Designing a small helical binder for CHIP

The target is the E3 ubiquitin-protein ligase CHIP, and the site poses a problem of mixed chemistry. Its helices display greasy side chains alongside polar and charged ones. A binder has to cover the first kind while giving the second acceptable neighbours, all from the fairly rigid frame of its own helices.

The target sequence is: PVEKMASSPEKSSSAQEHKEQGNRLFLSRKYQEATTCYSKAINRNPSVAVYYTNRALCYVKLQQYDKALADCKHALELDSQSVKDKYLMDMDELFSQVDEKRKKREIPDYLCGKISFELMREPCITPSGITYDRKDIEEHLQRVGHFDPVTRSPLTQDQLIPNLAMKEVIDAFILENGWVEDY

The starting design is a 90-residue minibinder: SGKEAFMRAFRRFKERMRERARKRAGEDEELERNLNKRFSILEIVLKRKAEEIEDDDVDELIEILRRVGIKNLAELKKILEEEREKEKRR

Backbone model:
């Protein structure tokens, strides 16, 4: 059976027309009417960040700031999804299985600790050459035992050496990639 | 004024994020303009919300940014500390 092909391209074209009408209304300072047009554009094509950003500006002019923030949030999510989709596809090719936690991890594996697999904040290296986040390995030594969890070699807390080169790389990564989730 | 220091800090933060947005957008001019527009909208909203809070409650403004999904707020907090130190010296 022919899948409803007429429902896709024409909706995108109509979305562009609604956006253009919204733009004209915005320039005429008819902000409420402009929001209606941008909402129609969104209804036809909900994955275009520009429509949400434009509606957010209308809401600012209408002094409806909470609605403006909601639209900004959605636009940011759409842009973030595009980056995550590319990263996710690369990961799928290598591992053949998508993990929801990996969809949230846009961080290279070599910056992540070997216990939590999260971005390290205070990397330290063991005599066995394994790098961990200090909080994770100290918790392991306190709660589990005095051994390197990867190599099983004996390990005490005083043998942990700060990995300053890794710390510099991590700090640069955080500074250059404001989208990472950490504080 | 802590609110004024916050808004100066956000403007500096915004400029850094605009440079990163340029790198991310590459040759996509519409994406770059859209990202820049969003930070301008956020500045306007933060300015308006700052009028509604007490001078020592700027953490509420930072929370707005966190809820919207702005990352790297530790960088913003560092810039804010720098602006507060400059204000003390004057």
């Amino acid at each position: 059976p022919v899948e409803k092909m007429a429902s896709s391209p024409e909706k995108s074209s109509s979305a562009q027309e609604h956006k253009e009408q919204g733009n004209r209304l915005f320039l005429s300072r008819k902000y409420q009417e402009a929001t209606t047009c941008y909402s129609k554009a969104i209804n036809r094509n909900p994955s275009v960040a520009v429509y949400y950003t434009n509606r957010a500006l209308c809401y600012v002019k209408l002094q409806q700031y909470d609605k403006a923030l909601a639209d900004c949030k959605h636009a940011l999510e759409l842009d973030s999804q595009s980056v995550k989709d590319k990263y996710l596809m690369d990961m799928d090719e290598l591992f053949s299985q998508v993990d929801e936690k990996r969809k949230k991890r846009e961080i290279p594996d070599y910056l992540c600790g070997k216990i939590s697999f999260e971005l390290m904040r205070e990397p330290c290296i063991t005599p066995s050459g394994i790098t961990y986040d200090r909080k994770d390995i100290e918790e392991h030594l306190q709660r589990v035992g005095h051994f390197d969890p990867v190599t099983r070699s004996p390990l005490t807390q005083d043998q942990l050496i700060p990995n300053l080169a890794m710390k510099e790389v991590i700090d640069a990564f955080i500074l250059e990639n404001g989208w990472v989730e950490d504080y | 004024s802590g609110k004024e220091a916050f808004m100066r800090a956000f403007r500096r933060f915004k400029e850094r994020m605009r440079e990163r947005a340029r790198k991310r957008a590459g040759e996509d001019e519409e994406l770059e303009r859209n990202l820049n527009k969003r930070f301008s909208i956020l500045e306007i909203v933060l300015k308006r919300k700052a009028e509604e809070i007490e001078d020592d409650d700027v953490d509420e403004l930072i929370e707005i940014l966190r809820r919207v999904g702005i990352k790297n707020l530790a960088e913003l907090k560092k810039i804010l500390e720098e602006e507060r130190e400059k204000e003390k010296r004057r």

Every structure and outcome here is computed, and none rests on a binding measurement.

The starting design lays its second helix across target residues V50, T53, L57, V60, Y65, L69 and C72, with support from its first and third helices. Each trial mutates the baseline, meaning the best design so far, and is compared with it. All mutations are in the binder.

The first trial changes R to N at position 38, in the second helix. The arginine touches the target's T53, A75 and L76, hydrogen bonds to T53 and forms a salt bridge with D79. Predicted binding is greatly improved, and N38 enters the baseline. The asparagine sits against the target's C72 and hydrogen bonds to its backbone. The binder shifts, losing the salt bridge from its E30 to the target's K19, while its L31, N34 and L35 reach D79. Removing the long arginine probably lets this stretch of helix settle more favorably.

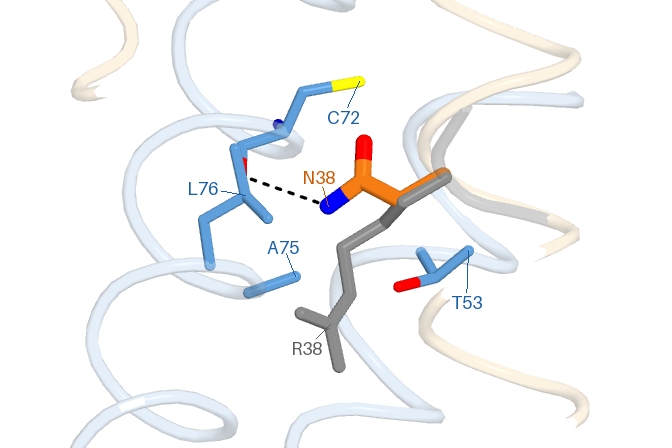
R to N at position 38 near target T53, C72, A75 and L76, with the old side chain gray, the new one orange and target residues blue. The close-ups each come from a single predicted structure, whose polar contacts are dashed; some don't hold up in repeat predictions, and the text doesn't count them.

Next comes I to Y at position 41, where the isoleucine nestles among the target's T53, A56, L57 and C72. Predicted affinity decreases sharply, and no reliable bound arrangement emerges. A large ring with a hydroxyl is probably a poor fit for this mostly nonpolar spot.

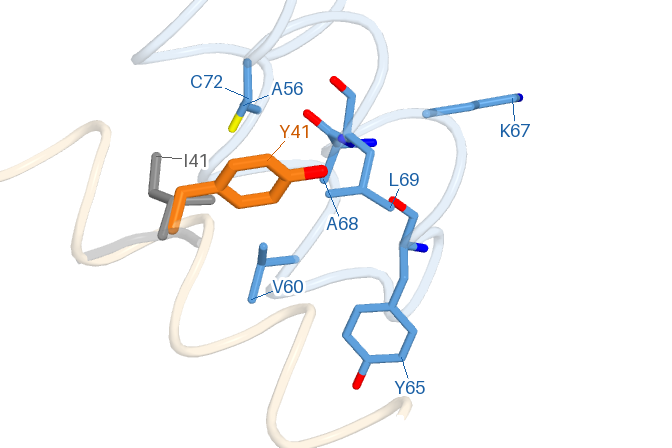
I to Y at position 41, with target A56, V60, Y65, L69 and C72.

The third trial pairs E to D at position 30 with N to I at position 38. The glutamate rests on the target's V50, and the asparagine bonds to the backbone of C72. Predicted binding is essentially unchanged, so the baseline stays. In a shifted pose, D30 has no lasting contact, while I38 touches the target's T53, C72, A75 and L76. Nonpolar contact may make up for the missing hydrogen bond, though the paired mutation clouds that reading.

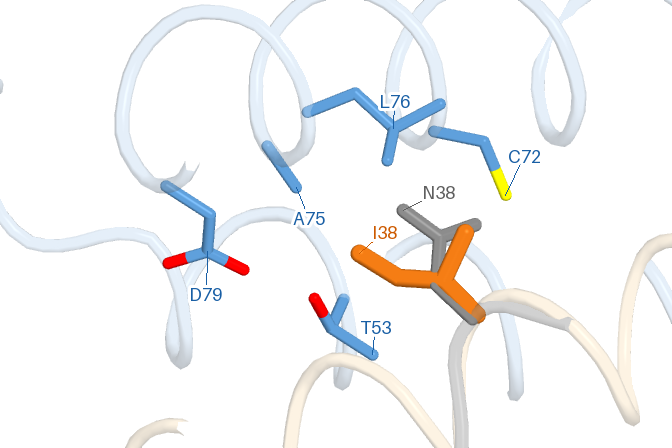
N to I at position 38, with target T53, C72, A75, L76 and D79.

At position 31, leucine lies against the target's D79 and S82. Changing L to F here is predicted to impair binding. The ring touches D79 and V83, but the binder moves, its L35 leaves D79, and its N38 trades C72 for T53. The bulkier side chain seems to unsettle its neighbours.

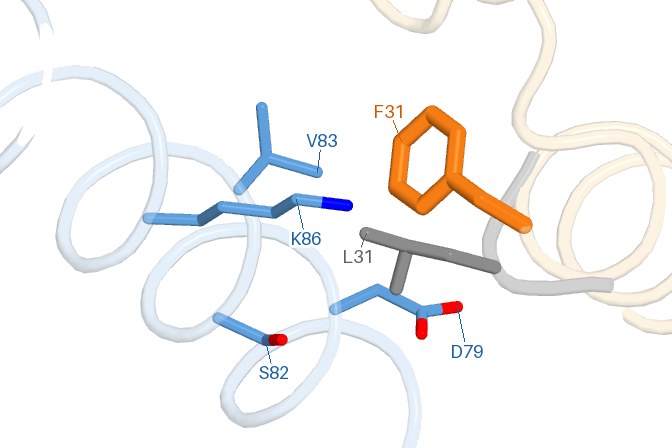
L to F at position 31, with target D79, S82, V83 and K86.

The fifth trial combines N to V at position 34 with V to F at position 45. The asparagine touches the target's V50 and hydrogen bonds to T53 and D79, while the valine meets Y65 and L69. Predicted binding is much reduced, with no dependable model of the complex. Lost hydrogen bonds, crowding by the ring, or both could be responsible.

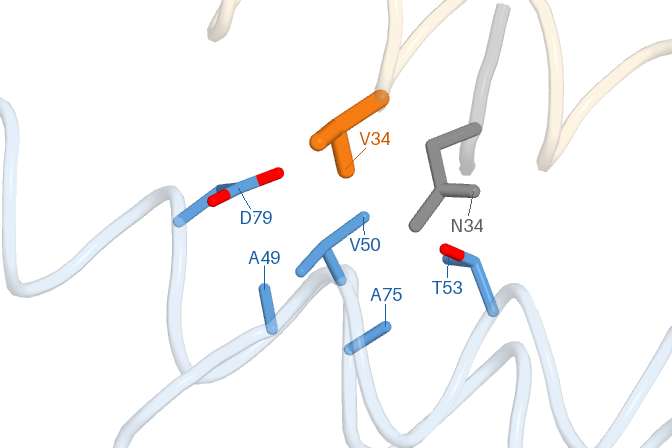
N to V at position 34, with target A49, V50, T53, A75 and D79.

Another pair is N to D at position 38 and V to K at position 68. N38 contacts the target's C72, and V68, in the third helix, lies on L69, C72 and K73. Predicted affinity falls steeply, and the binder finds no convincing placement. Both mutations put charge near nonpolar surface, and aspartate normally cannot donate asparagine's hydrogen bond, so either could hurt.

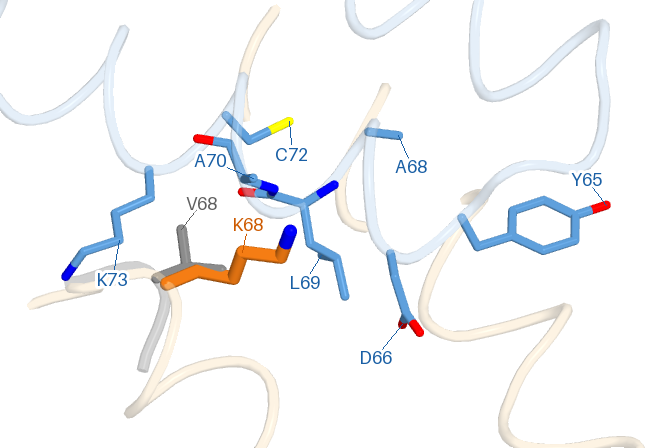
V to K at position 68, with target Y65, L69, C72 and K73.

The seventh trial makes N to K at position 34 and V to K at position 45, replacing the hydrogen bond donor for the target's T53 and D79 and the valine beside Y65 and L69. The pair is predicted to impair binding severely, leaving the bound position uncertain. Lysine may be too long to mimic the asparagine, or too costly to bury in place of the valine.

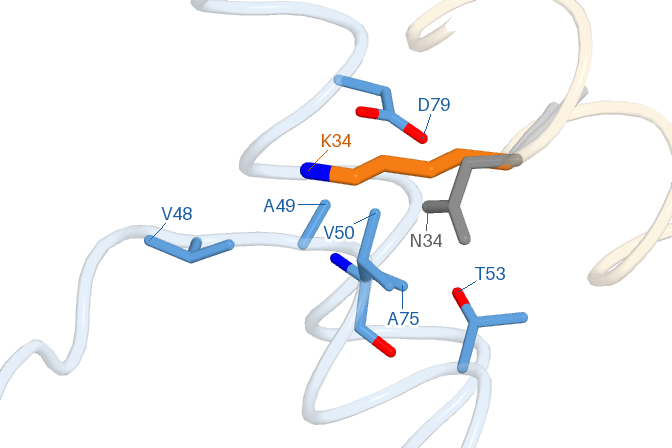
N to K at position 34, with target A49, V50, T53 and D79.

Returning to the leucine on the target's D79 and S82, the next mutation is L to T at position 31. Predicted binding is strongly reduced. The pose shifts and threonine keeps only the D79 contact, suggesting that it is too short to cover the same surface.

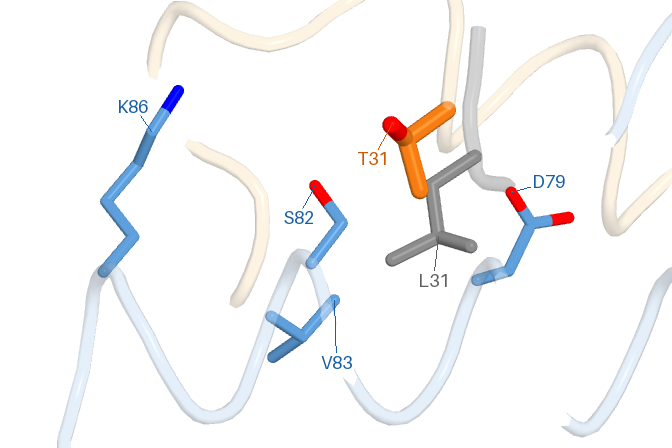
L to T at position 31, with target D79, S82, V83 and K86.

The ninth trial joins N to V at position 34 with N to L at position 38. These asparagines hydrogen bond to the target's T53 and D79 and to the C72 backbone, respectively. There is a large decrease in predicted affinity. The binder repositions, with V34 on the target's A49 and V50 and L38 on T53 and L76. The new greasy contacts apparently do not repay the lost polar ones.

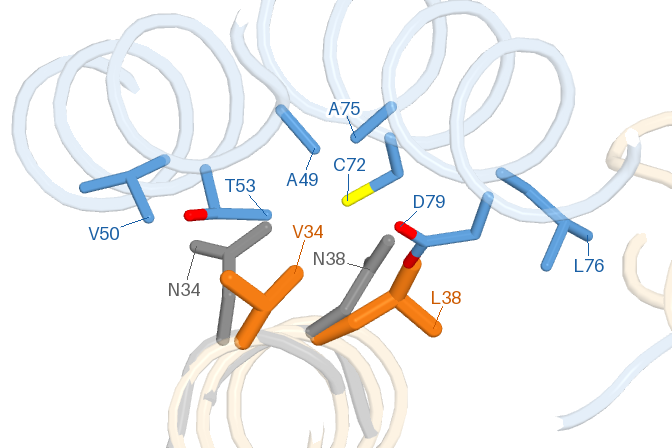
N to V at position 34 and N to L at position 38, with target A49, V50, T53, C72, L76 and D79.

Binder L35 also leans on the target's D79. With L to E at position 35, predicted binding is reduced by a wide margin. The glutamate ends up close to D79, and binder N38 loses its hold on C72. Repulsion between the neighbouring carboxylates is the likely cause.

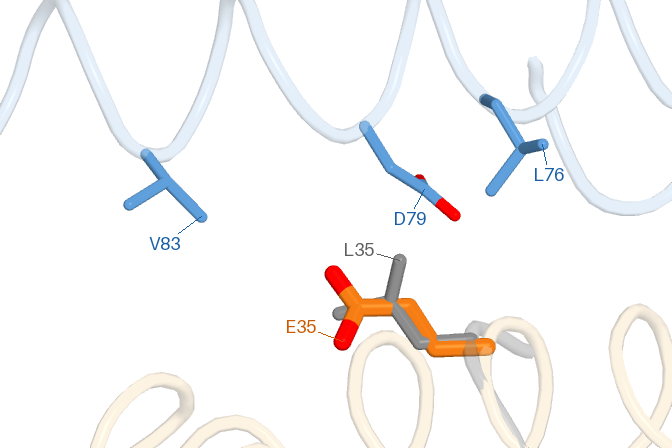
L to E at position 35, with target L76, D79 and V83.

The eleventh trial takes E to S at position 30 and R to F at position 48. The old residues lie on the target's V50 and Y65, respectively. Predicted affinity decreases greatly, and the complex cannot be modelled with confidence. Without contacts to inspect, the cause and each mutation's share remain unclear.

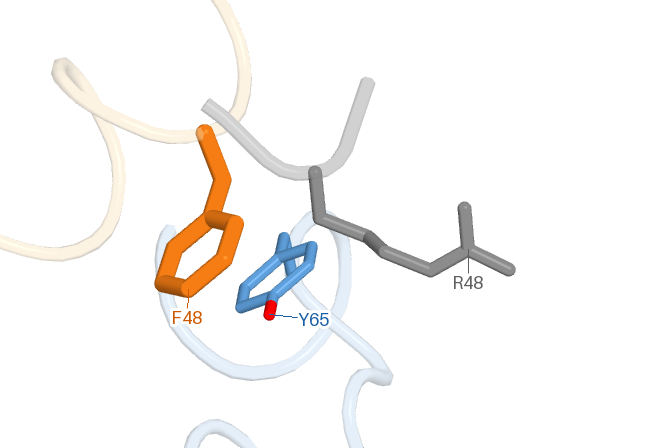
R to F at position 48, with target Y65.

E to N at position 30 is then tried with L to M at position 31, altering the glutamate on the target's V50 and the leucine on D79 and S82. This combination is predicted to impair binding. N30 makes no persistent contact, and M31 moves to the target's V83. As with phenylalanine at 31, the binder shifts, L35 comes off D79 and N38 swaps C72 for T53. That resemblance points toward position 31 without isolating it.

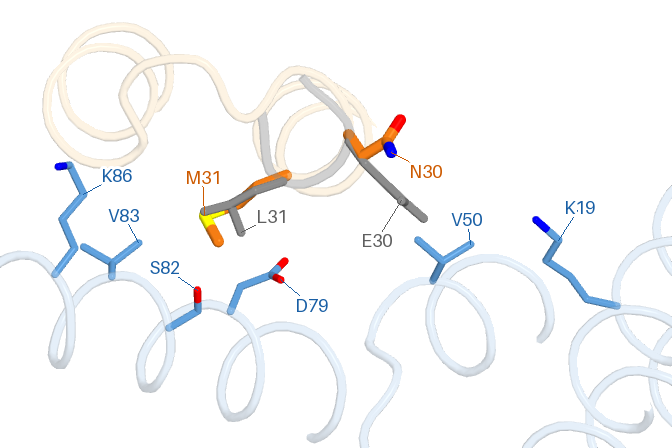
E to N at position 30 and L to M at position 31, with target K19, V50, D79, S82 and V83.

The thirteenth trial tests N to V at position 34 alone, replacing the residue that touches the target's V50 and bonds to T53 and D79. Predicted binding is again much reduced. The pose changes, and valine reaches only A49 and V50, so the asparagine's hydrogen bonds probably matter. This mutation could by itself account for the losses in both earlier pairs containing it, leaving F45 and L38 hard to judge.

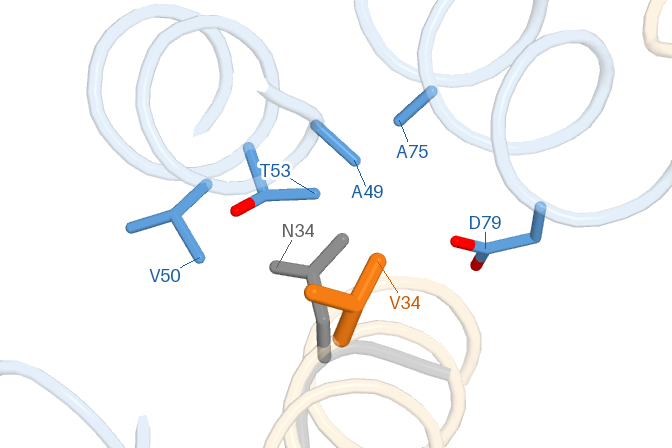
N to V at position 34, with target A49, V50, T53 and D79.

V to K at position 68 also gets its own trial, at the spot facing the target's L69, C72 and K73. Predicted affinity drops heavily, with no trustworthy pose. A long, positive side chain probably suits neither the greasy L69 nor the like-charged K73. Its earlier partner, D38, therefore cannot be judged separately.

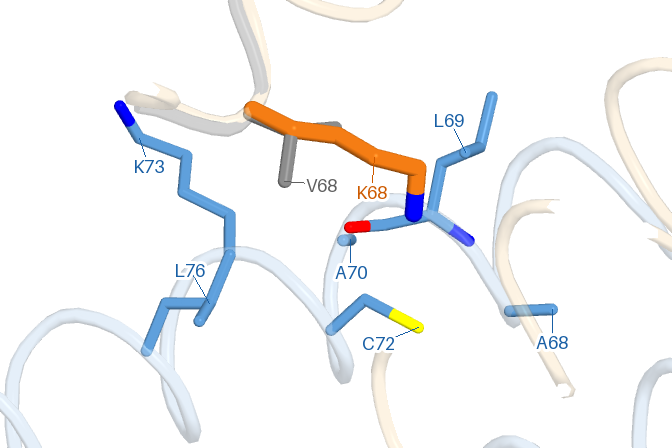
V to K at position 68, with target L69, C72, K73 and L76.

The fifteenth trial is L to E at position 31, again the leucine against the target's D79 and S82. It is predicted to impair binding substantially. The glutamate gains a hydrogen bond to S82 and a salt bridge with K86, but brings negative charge close to D79. As the pose shifts, binder N34 and L35 lose D79 and K37 loses its hydrogen bond to the target's N54. Attractive new pairings seem unable to offset the repulsion and disruption.

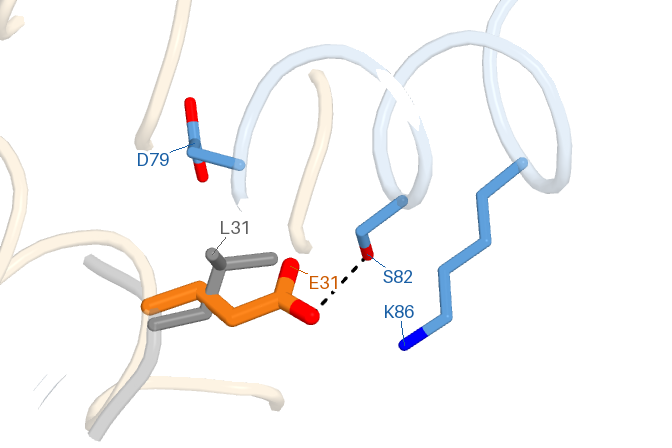
L to E at position 31, with target D79, S82 and K86.

With I to K at position 41, the residue among the target's T53, A56, L57 and C72 changes again. Predicted binding is drastically reduced, and no credible complex results. Together with the tyrosine, this suggests a spot that prefers a compact hydrocarbon side chain.

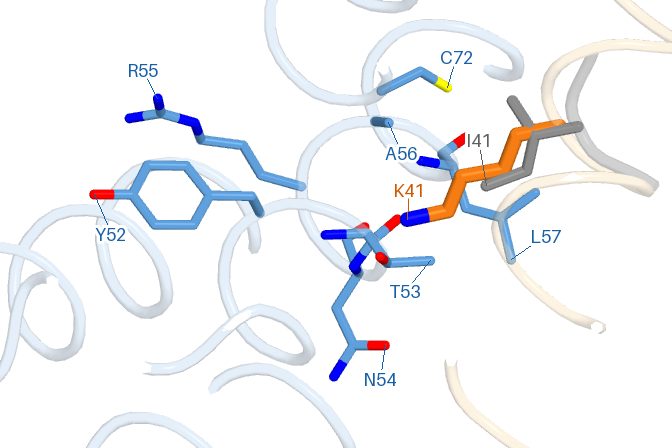
I to K at position 41, with target T53, A56, L57 and C72.

The seventeenth trial brings together E to K at position 29 and V to I at position 45. The glutamate has no regular target contact, and the valine touches the target's Y65 and L69. Predicted affinity increases, and both mutations join N38 in the baseline. K29 also lacks a stable contact, while I45 keeps Y65 and L69 and adds V60 and A68. The binder shifts, and its V68 leaves L69. Fuller coverage of this greasy patch is a plausible reason, although an indirect contribution from K29 cannot be excluded.

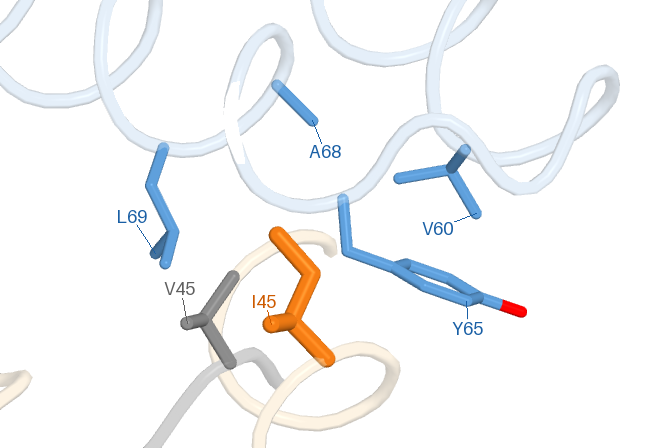
V to I at position 45, with target V60, Y65, A68 and L69.

On this new baseline, R to Q at position 67 is combined with V to L at position 68. The arginine's backbone hydrogen bonds to the target's K73, and the valine rests on that same lysine. Predicted binding is greatly reduced. Q67 keeps the backbone bond, and L68 touches both K73 and L69, so the contacts do not explain the loss.

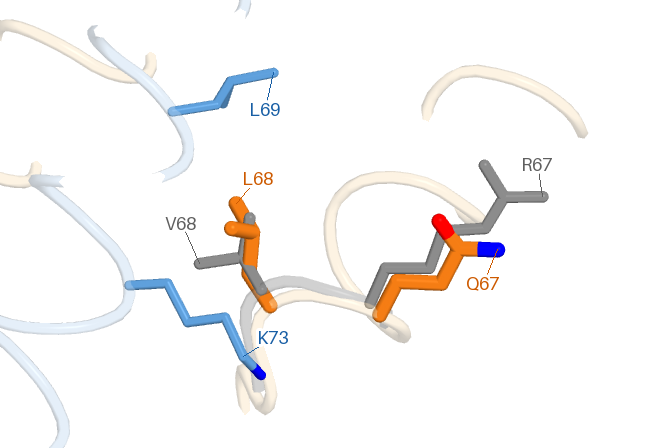
R to Q at position 67 and V to L at position 68, with target L69 and K73.

The best design overall carries E to K at position 29, R to N at position 38 and V to I at position 45. Its predicted binding is greatly improved over the start, and its interface is modelled with confidence.

Its sequence is: SGKEAFMRAFRRFKERMRERARKRAGEDKELERNLNKNFSILEIILKRKAEEIEDDDVDELIEILRRVGIKNLAELKKILEEEREKEKRR

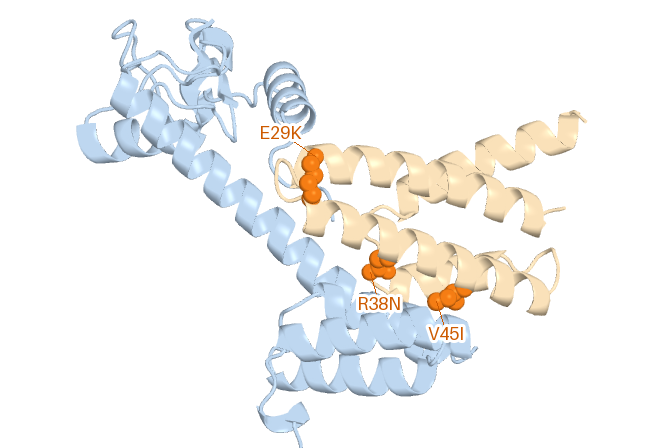
The final complex, with the target pale blue, the binder pale orange and the side chains that differ from the start as orange spheres.

The predictions favor a binder whose second helix carries most of the interface. They favor compact hydrophobic residues at 41 and 45, with isoleucine at both in the best design, covering the target's A56, L57, V60, Y65, L69 and C72. Position 34 does best with asparagine, which bonds to the target's T53 and D79. At 38, asparagine against C72 is strongly preferred to arginine, and isoleucine may be tolerated. Leucines at 31 and 35 suit the surface around D79, and valine remains the supported choice at 68.

The predictions argue against acidic residues beside the target's D79, lysine at binder positions 41 or 68, tyrosine at 41, and either an aromatic ring or a short threonine at 31. An added contact or salt bridge is not enough to expect a gain, especially if it displaces the residues around it.